# Redesigning a minibinder against NrdH-redoxin

The target is NrdH-redoxin from Micrococcales: MTRVVLYGRAGCHLCDEAREVVRTVCAETGDAWHEVDIDAGTADGRDLVAELGELVPVVEVDGVQQGYWRIDAARLRRTLTSARPRPLA

The starting binder is: SNSSLYDKLEQIKRILRVFQRQLQKGEGDFSDEQIEMAQEIQQLLEQNPDEIDDEEATKMLDKLLDVLQAA

The predicted pose of the binder on its target:
């Protein structure tokens, strides 16, 4: 049930930067997040390296790509606070 | 350390490869200024790779991202 997924890989300079942005922003907004290492190899039939390898880090919010390479903290914060999904009534 | 510099240079190369592929396919609406800047960075990597230290790599990466993601 995590809203935020960070796709990354080892040896990726911008991935460390993006992780810090995601950690900091999600702590402020109270949103759960997790990281997926695209080289970990147990995709459910998806080849994450082929799809995302040159674009990591990639941040998705609610399954929608919100950014890649350098992640804008202010934009991410705005997305999490203004586009929060609502449960069905 | 050298792993940080290496990682930065690999990131710059990766970004340039994505940009060039998009340019060749006619994807992306790149201005002449964006193209010229990316070409300047590519020339620096090709001509003087051993002269690029960590500070210069950071400047190159920041400039590339600012130009290509500022659209």
């Amino acid at each position: 049930m995590t809203r935020v997924v960070l796709y990354g890989r080892a040896g990726c300079h911008l991935c460390d930067e993006a992780r810090e942005v995601v950690r900091t922003v999600c702590a402020e907004t109270g949103d759960a997040w997790h990281e997926v290492d695209i080289d970990a190899g147990t995709a459910d039939g998806r080849d994450l390296v082929a799809e995302l390898g040159e674009l990591v880090p990639v941040v998705e919010v609610d399954g929608v790509q919100q950014g890649y390479w350098r992640i804008d903290a202010a934009r991410l914060r705005r997305t999490l606070t203004s586009a929060r999904p609502r449960p069905l009534a | 350390s050298n792993s940080s510099l290496y990682d930065k240079l690999e990131q710059i190369k990766r970004i340039l490869r994505v940009f060039q592929r998009q340019l060749q396919k006619g994807e992306g609406d790149f201005s002449d200024e964006q193209i010229e800047m990316a070409q300047e960075i590519q020339q620096l990597l090709e001509q003087n790779p051993d002269e690029i230290d960590d500070e210069e790599a950071t400047k190159m990466l920041d400039k590339l991202l600012d130009v290509l993601q500022a659209a």

All structures and binding outcomes here are computed predictions, not measurements.

## Design 1: D7S and D62Q

In the binder, D7 in helix 1 rests against target G11, and D62 in helix 3 forms a salt bridge with target R70. Substituting D7S and D62Q is predicted to reduce binding sharply.

No reliable complex emerges. Neutralizing R70's partner may be costly in this sequence, but the two changes cannot be separated. The starting binder remains the incumbent, the best design so far.

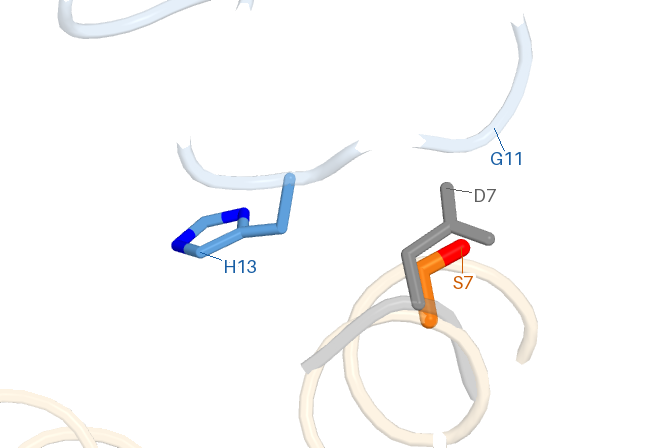
D7S is overlaid on the earlier pose near target G11 and H13, with the old side chain gray, the new one orange and target residues blue. Only one of the repeated predictions is pictured each time, with dashes for its possible hydrogen bonds; the text counts only contacts that most of the models share.

## Design 2: N2S, I15G and K63E

I15 in helix 1 lies against target W69, while N2 and K63 make no lasting contact. Given these substitutions, predicted binding drops steeply.

The binder cannot be placed with confidence. Glycine is the likeliest cause, since it offers the tryptophan no side chain and tends to loosen helices.

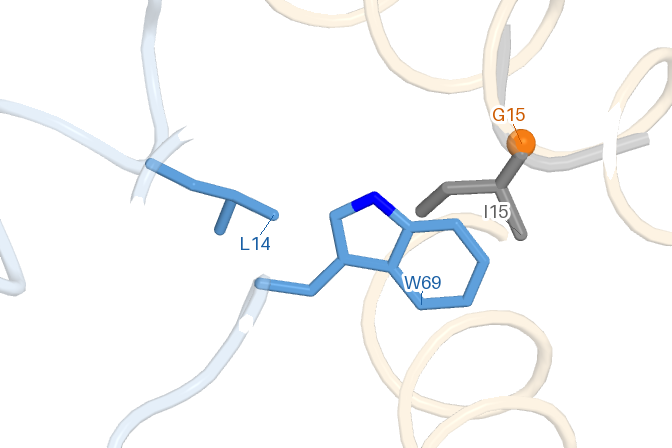
I15G is overlaid on the earlier pose beside target L14 and W69.

## Design 3: S4N, V18M and L65W

V18 in helix 1 meets target E54, L55 and W69, and L65 in helix 3 meets target L14, W69 and R70. S4 has no stable partner. The substitutions greatly weaken modelled binding.

No dependable pose results. Both contact residues grow, so crowding around target W69 is plausible.

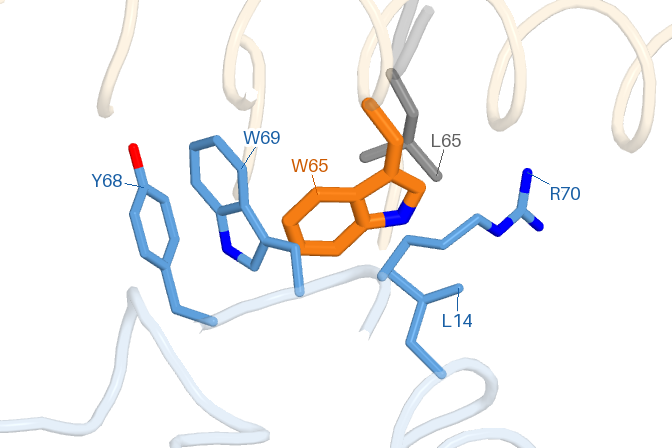
L65W is overlaid on the earlier pose among target L14, Y68, W69 and R70.

## Design 4: D7N and A70P

D7 touches target G11, while A70, in the binder's tail, has no regular contact. The binder with D7N and A70P is a stronger predicted hit and becomes the incumbent.

N7 reaches target H13 as well as G11, and P70 settles against target Y68. Nearby, Q69 gains packing against target R70, and the A71 backbone hydrogen-bonds to target R75. Proline may steady the tail, although removing the charge at position 7 could also help.

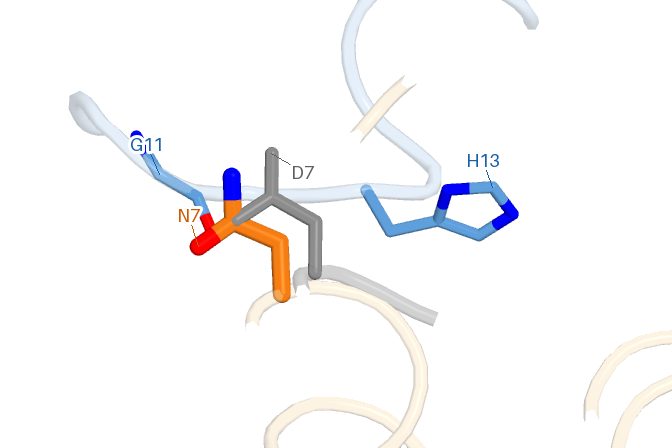
D7N is shown with target G11 and H13.

## Design 5: V67L, Q69E and P70A

In the tail, Q69 lies against target W69 and R70 and hydrogen-bonds to the target backbone at Y68 and R70. P70 touches target Y68, and V67 in helix 3 has no steady partner. In this binder, the substitutions markedly reduce computed binding.

The pose becomes uncertain. Glutamate lacks glutamine's hydrogen-bond donor and alanine lacks proline's rigidity, so either could unsettle the tail.

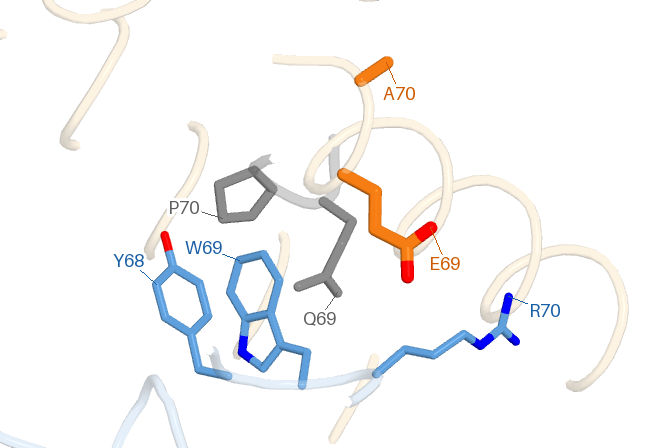
Q69E and P70A are overlaid on the earlier pose near target Y68, W69 and R70.

## Design 6: K8N, R21G and L65P

In helix 1, K8 touches target H13 and R21 pairs with target E54. L65 contacts target L14, W69 and R70. Given these substitutions, predicted binding drops.

N8 only grazes H13, G21 loses the salt bridge, and P65 keeps only target L14 and W69. Target R70 also loses binder D62 and Q69, perhaps because proline distorts helix 3. New contacts with target G11, H13 and V56 apparently do not compensate.

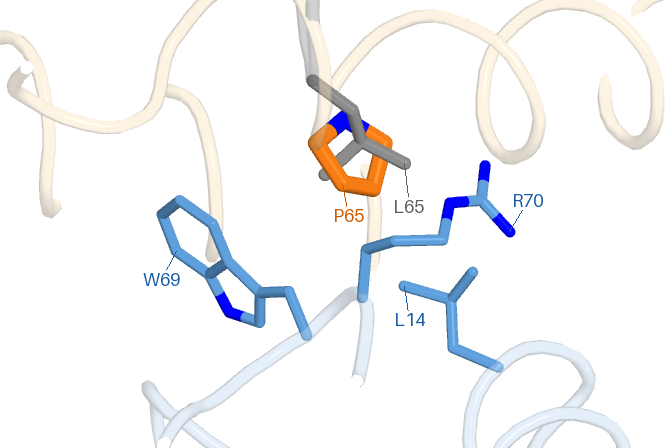
L65P is shown with target L14, W69 and R70.

## Design 7: R14A and D62F

Binder R14 in helix 1 rests against target E54, and D62 pairs with target R70. Together, R14A and D62F improve predicted binding, and both carry forward.

A14 still touches E54, while F62 spreads across target H13, L14, E17 and R70. Binder D66 takes over the salt bridge, and N7 and Q11 bond to the target backbone at G11 and V56, respectively. Burying an aromatic ring while keeping R70 paired probably outweighs the tail's lost contacts with target Y68, R70 and R75.

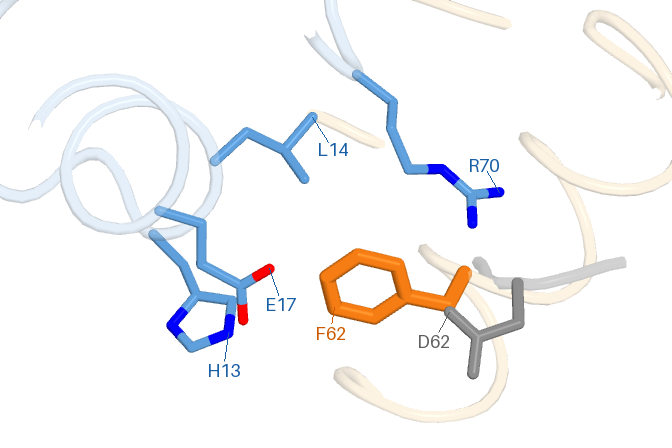
D62F is shown with target H13, L14, E17 and R70.

## Design 8: K8A and E51S

K8 leans on target H13, while E51 sits in a binder loop without a lasting contact. The binder with K8A and E51S is a weaker predicted hit than the incumbent.

A8 hardly reaches H13, F62 loses target H13 and E17, and N7 loses its bond to target G11. Binder Y6 newly meets target R9, G53 and V56, which suggests a shift in how the binder sits, beyond the simple loss of a lysine contact.

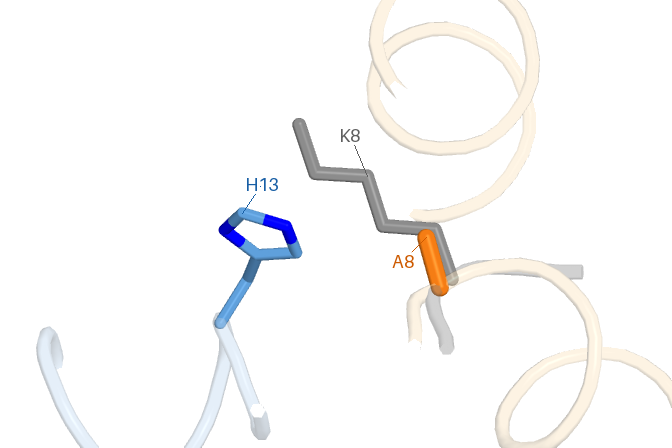
K8A is shown with target H13.

## Design 9: K8A, Q11E and F62Y

Q11 in helix 1 touches target L14 and bonds to the backbone of target V56. K8 meets target H13, and F62 covers target H13, L14, E17 and R70. In this binder, the substitutions reduce modelled binding.

E11 touches target C12 and bonds to the target backbone at H13 and L14. Y62 keeps L14 and hydrogen-bonds to E17, but loses H13 and R70. A8 only brushes H13, and N7 loses its bond to target G11. These losses could mask a useful individual substitution.

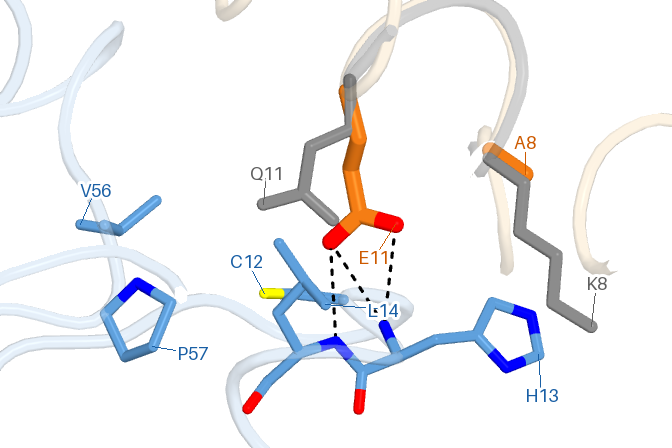
Q11E and K8A are shown with target C12, H13, L14, V56 and P57.

## Design 10: V18L, F62Y and D66H

V18 sits among target E54, L55 and W69, F62 covers the patch around target L14, and D66 pairs with target R70. Given these substitutions, computed binding falls sharply.

There is no trustworthy pose to inspect. Histidine cannot supply the negative charge that R70 pairs with, and leucine may fit poorly in valine's place.

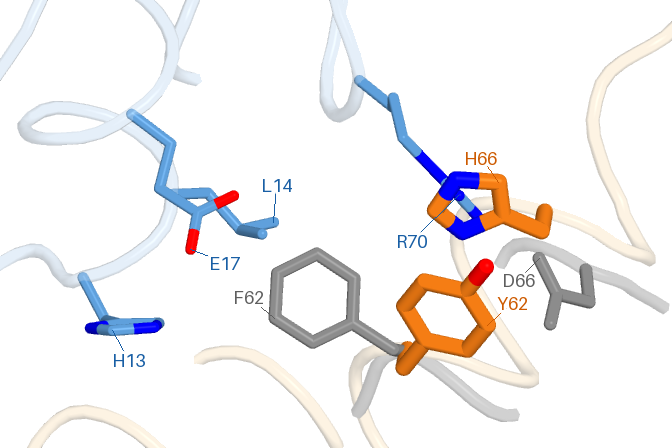
F62Y and D66H are overlaid on the earlier pose near target H13, L14, E17 and R70.

## Design 11: Q11E, L65A and A71P

Q11 contacts target L14 and V56, L65 contacts target L14, W69 and R70, and the terminal A71 has no stable partner. The substitutions improve predicted binding, giving a new incumbent.

E11 lies against target C12 and H13 and bonds to the backbone of H13 and L14. These two begin a target helix, where exposed backbone NH groups and the helix dipole should suit a carboxylate. Design 9 makes the same bonds, so the accompanying changes appear to matter.

A65 keeps target L14 and R70, and P71 skims target R75. Q69 trades target Y68 and W69 for packing against R70, P70 regains Y68, and the F62 backbone bonds to R70. The smaller residue at 65 may let helix 3 resettle.

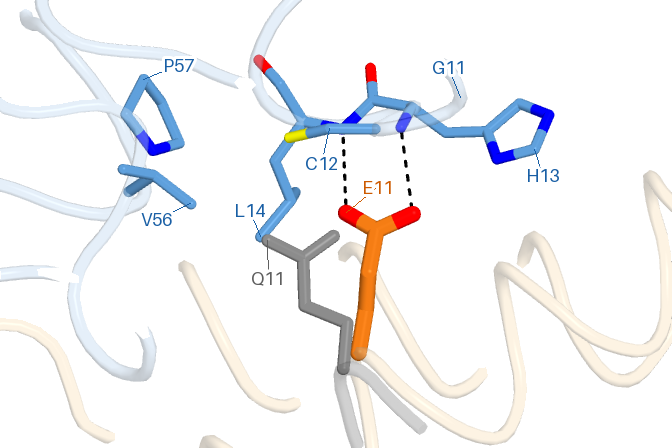
Q11E is shown with target G11, C12, H13, L14, V56 and P57.

## Design 12: K8A, V67A and Q69A

K8 touches target H13, Q69 touches target R70, and V67 has no regular contact. The binder with these alanines is a stronger predicted hit and replaces the incumbent.

A69 fits against target W69 as well as R70. A8 scarcely meets target H13, but L61 and F62 now reach it, although F62 loses its backbone bond to R70. This extra cover for H13 may explain why K8A is tolerated here, whereas in designs 8 and 9 position 62 loses H13.

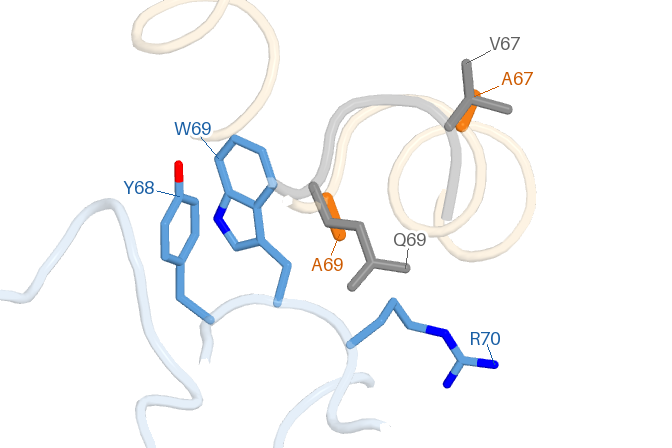
Q69A and V67A are shown with target Y68, W69 and R70.

## Design 13: S4T, F62W and P71Q

In the incumbent, S4 in helix 1 hydrogen-bonds to target H13 through both side chain and backbone. F62 covers target H13, L14, E17 and R70, and the P71 backbone bonds to target R75. Here the substitutions greatly reduce predicted binding.

W62 and Q71 keep the same partners, while T4 lets go of H13 and E11 gains a bond to it. Losing the serine may matter, but the contacts do not explain so large a fall.

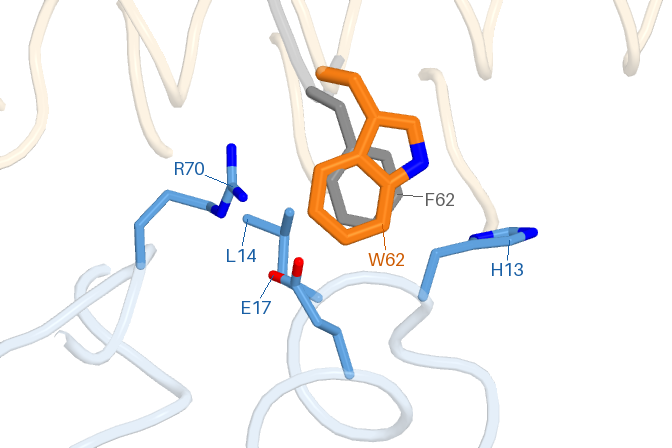
F62W is shown with target H13, L14, E17 and R70.

## Design 14: N7L, E11L and I15W

N7 bonds to the target backbone at G11, E11 does so at H13 and L14, and I15 rests on target W69. Given these substitutions, modelled binding drops steeply.

No convincing complex forms. Leucine side chains cannot make those hydrogen bonds, and tryptophan may be too large at position 15.

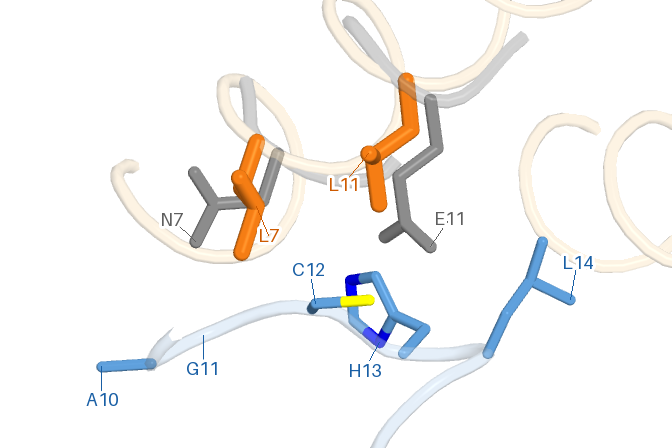
E11L and N7L are overlaid on the earlier pose near target A10, G11, C12, H13 and L14.

## Design 15: N7H, R21L and F62S

N7 bonds to target G11, R21 pairs with target E54, and F62 spans target H13, L14, E17 and R70. The substitutions have essentially no effect on predicted binding, so the incumbent stays.

H7 still touches G11, L21 disengages, and A65 loses R70. However, S62 hydrogen-bonds to R70, and binder R17 adds packing against E54. These gains may offset the missing ring and salt bridge.

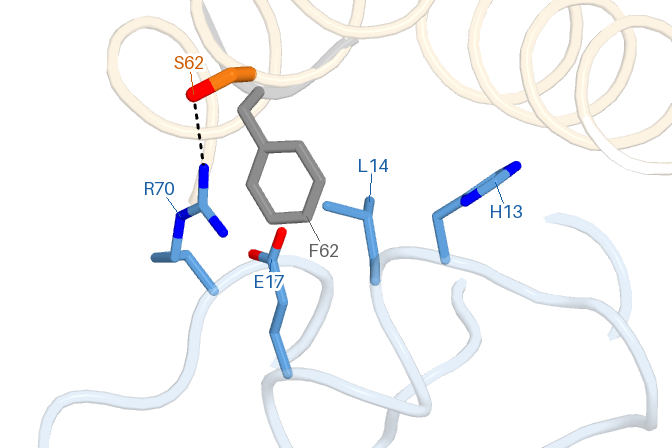
F62S is shown with target H13, L14, E17 and R70.

## Design 16: S4T and A14V

S4 bonds to target H13, and binder A14 touches target E54. The binder with S4T and A14V is a weaker predicted hit than the incumbent.

V14 keeps E54. As in design 13, T4 loses H13 while E11 gains a bond to it. N7 also leaves target G11, and V18 leaves target L55. Either new β-branched side chain might nudge helix 1 out of place.

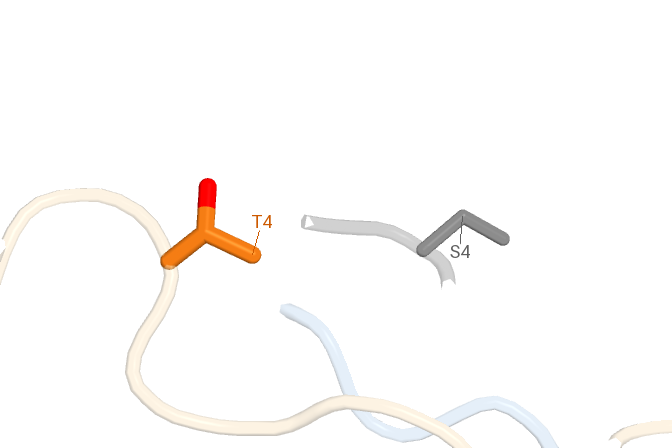
S4T is shown with the old binder overlaid on the new pose, and no target residue is near enough to draw.

## Design 17: N7Y, E11F and I15Y

N7 and E11 hold the target backbone at G11, H13 and L14, and I15 meets target W69. In this binder, the aromatic substitutions severely reduce computed binding.

The binder finds no reliable position. As in design 14, lost hydrogen bonds and added bulk are the probable causes.

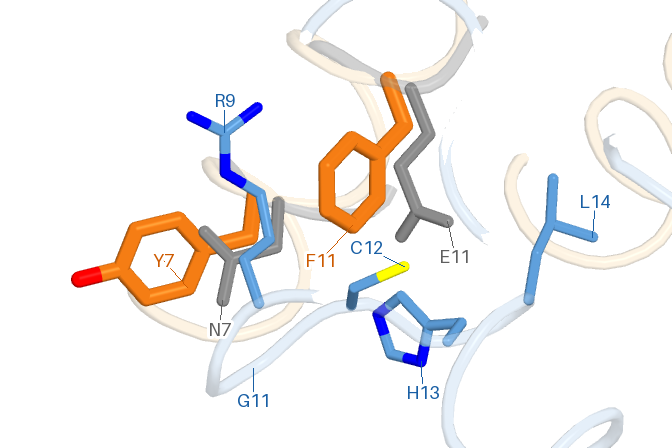
E11F and N7Y are overlaid on the earlier pose near target R9, G11, C12, H13 and L14.

## Design 18: I15W, V18W and L61Y

I15 and V18 share target W69, with V18 also touching target E54 and L55. L61 in helix 3 lies against target H13 and L14. Given these substitutions, predicted binding falls far below the incumbent's.

The complex is too uncertain to interpret, but large rings probably overfill space that aliphatic side chains already occupy.

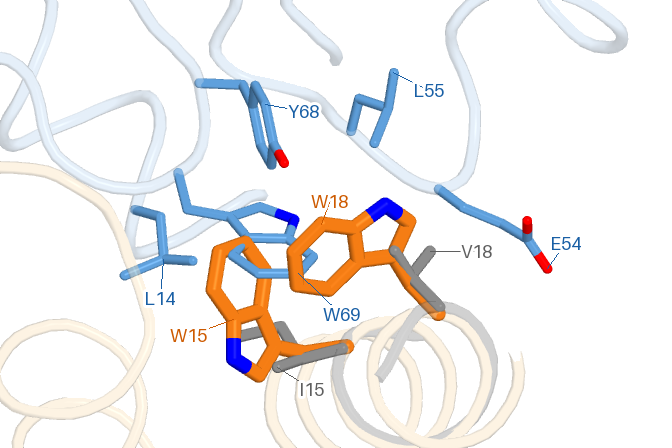
V18W and I15W are overlaid on the earlier pose among target L14, E54, L55, Y68 and W69.

## What this target wants from a binder

The best binder overall is design 12: SNSSLYNALEEIKAILRVFQRQLQKGEGDFSDEQIEMAQEIQQLLEQNPDEIDDEEATKMLFKLADALAPP

It carries D7N, K8A, Q11E, R14A, D62F, L65A, V67A, Q69A, A70P and A71P. Its interface is confidently modelled, and its predicted binding is far stronger than the starting binder's.

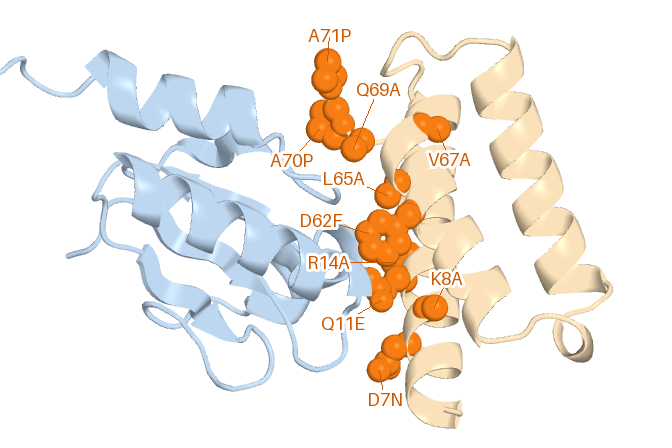
The final complex shows the target in pale blue and the binder in pale orange, with side chains changed from the start as orange spheres.

Because the substitutions come in groups, preferences at single positions are inferences. Early in helix 1, the predictions favor polar side chains: serine at 4 for target H13, asparagine at 7 for the backbone of target G11, and glutamate at 11 for the target backbone at H13 and L14. Further along, they favor the modest hydrophobic residues I15 and V18 against target W69. Binder R17 and R21 pair with target E54, though R21 appears replaceable, and Q22 bonds to target Y68.

In helix 3, the predictions favor L61 and F62 over target H13 and L14, although serine at 62 is tolerated in one combination. They also favor an acidic partner for target R70, here D66. Alanines at 65 and 69 fit against target L14, W69 and R70, and prolines at 70 and 71 meet target Y68 and R75.

The predictions argue against threonine at 4, large hydrophobic residues at 7 and 11, glycine at 15, proline at 65, and added bulk at 15, 18 or 65 around target W69.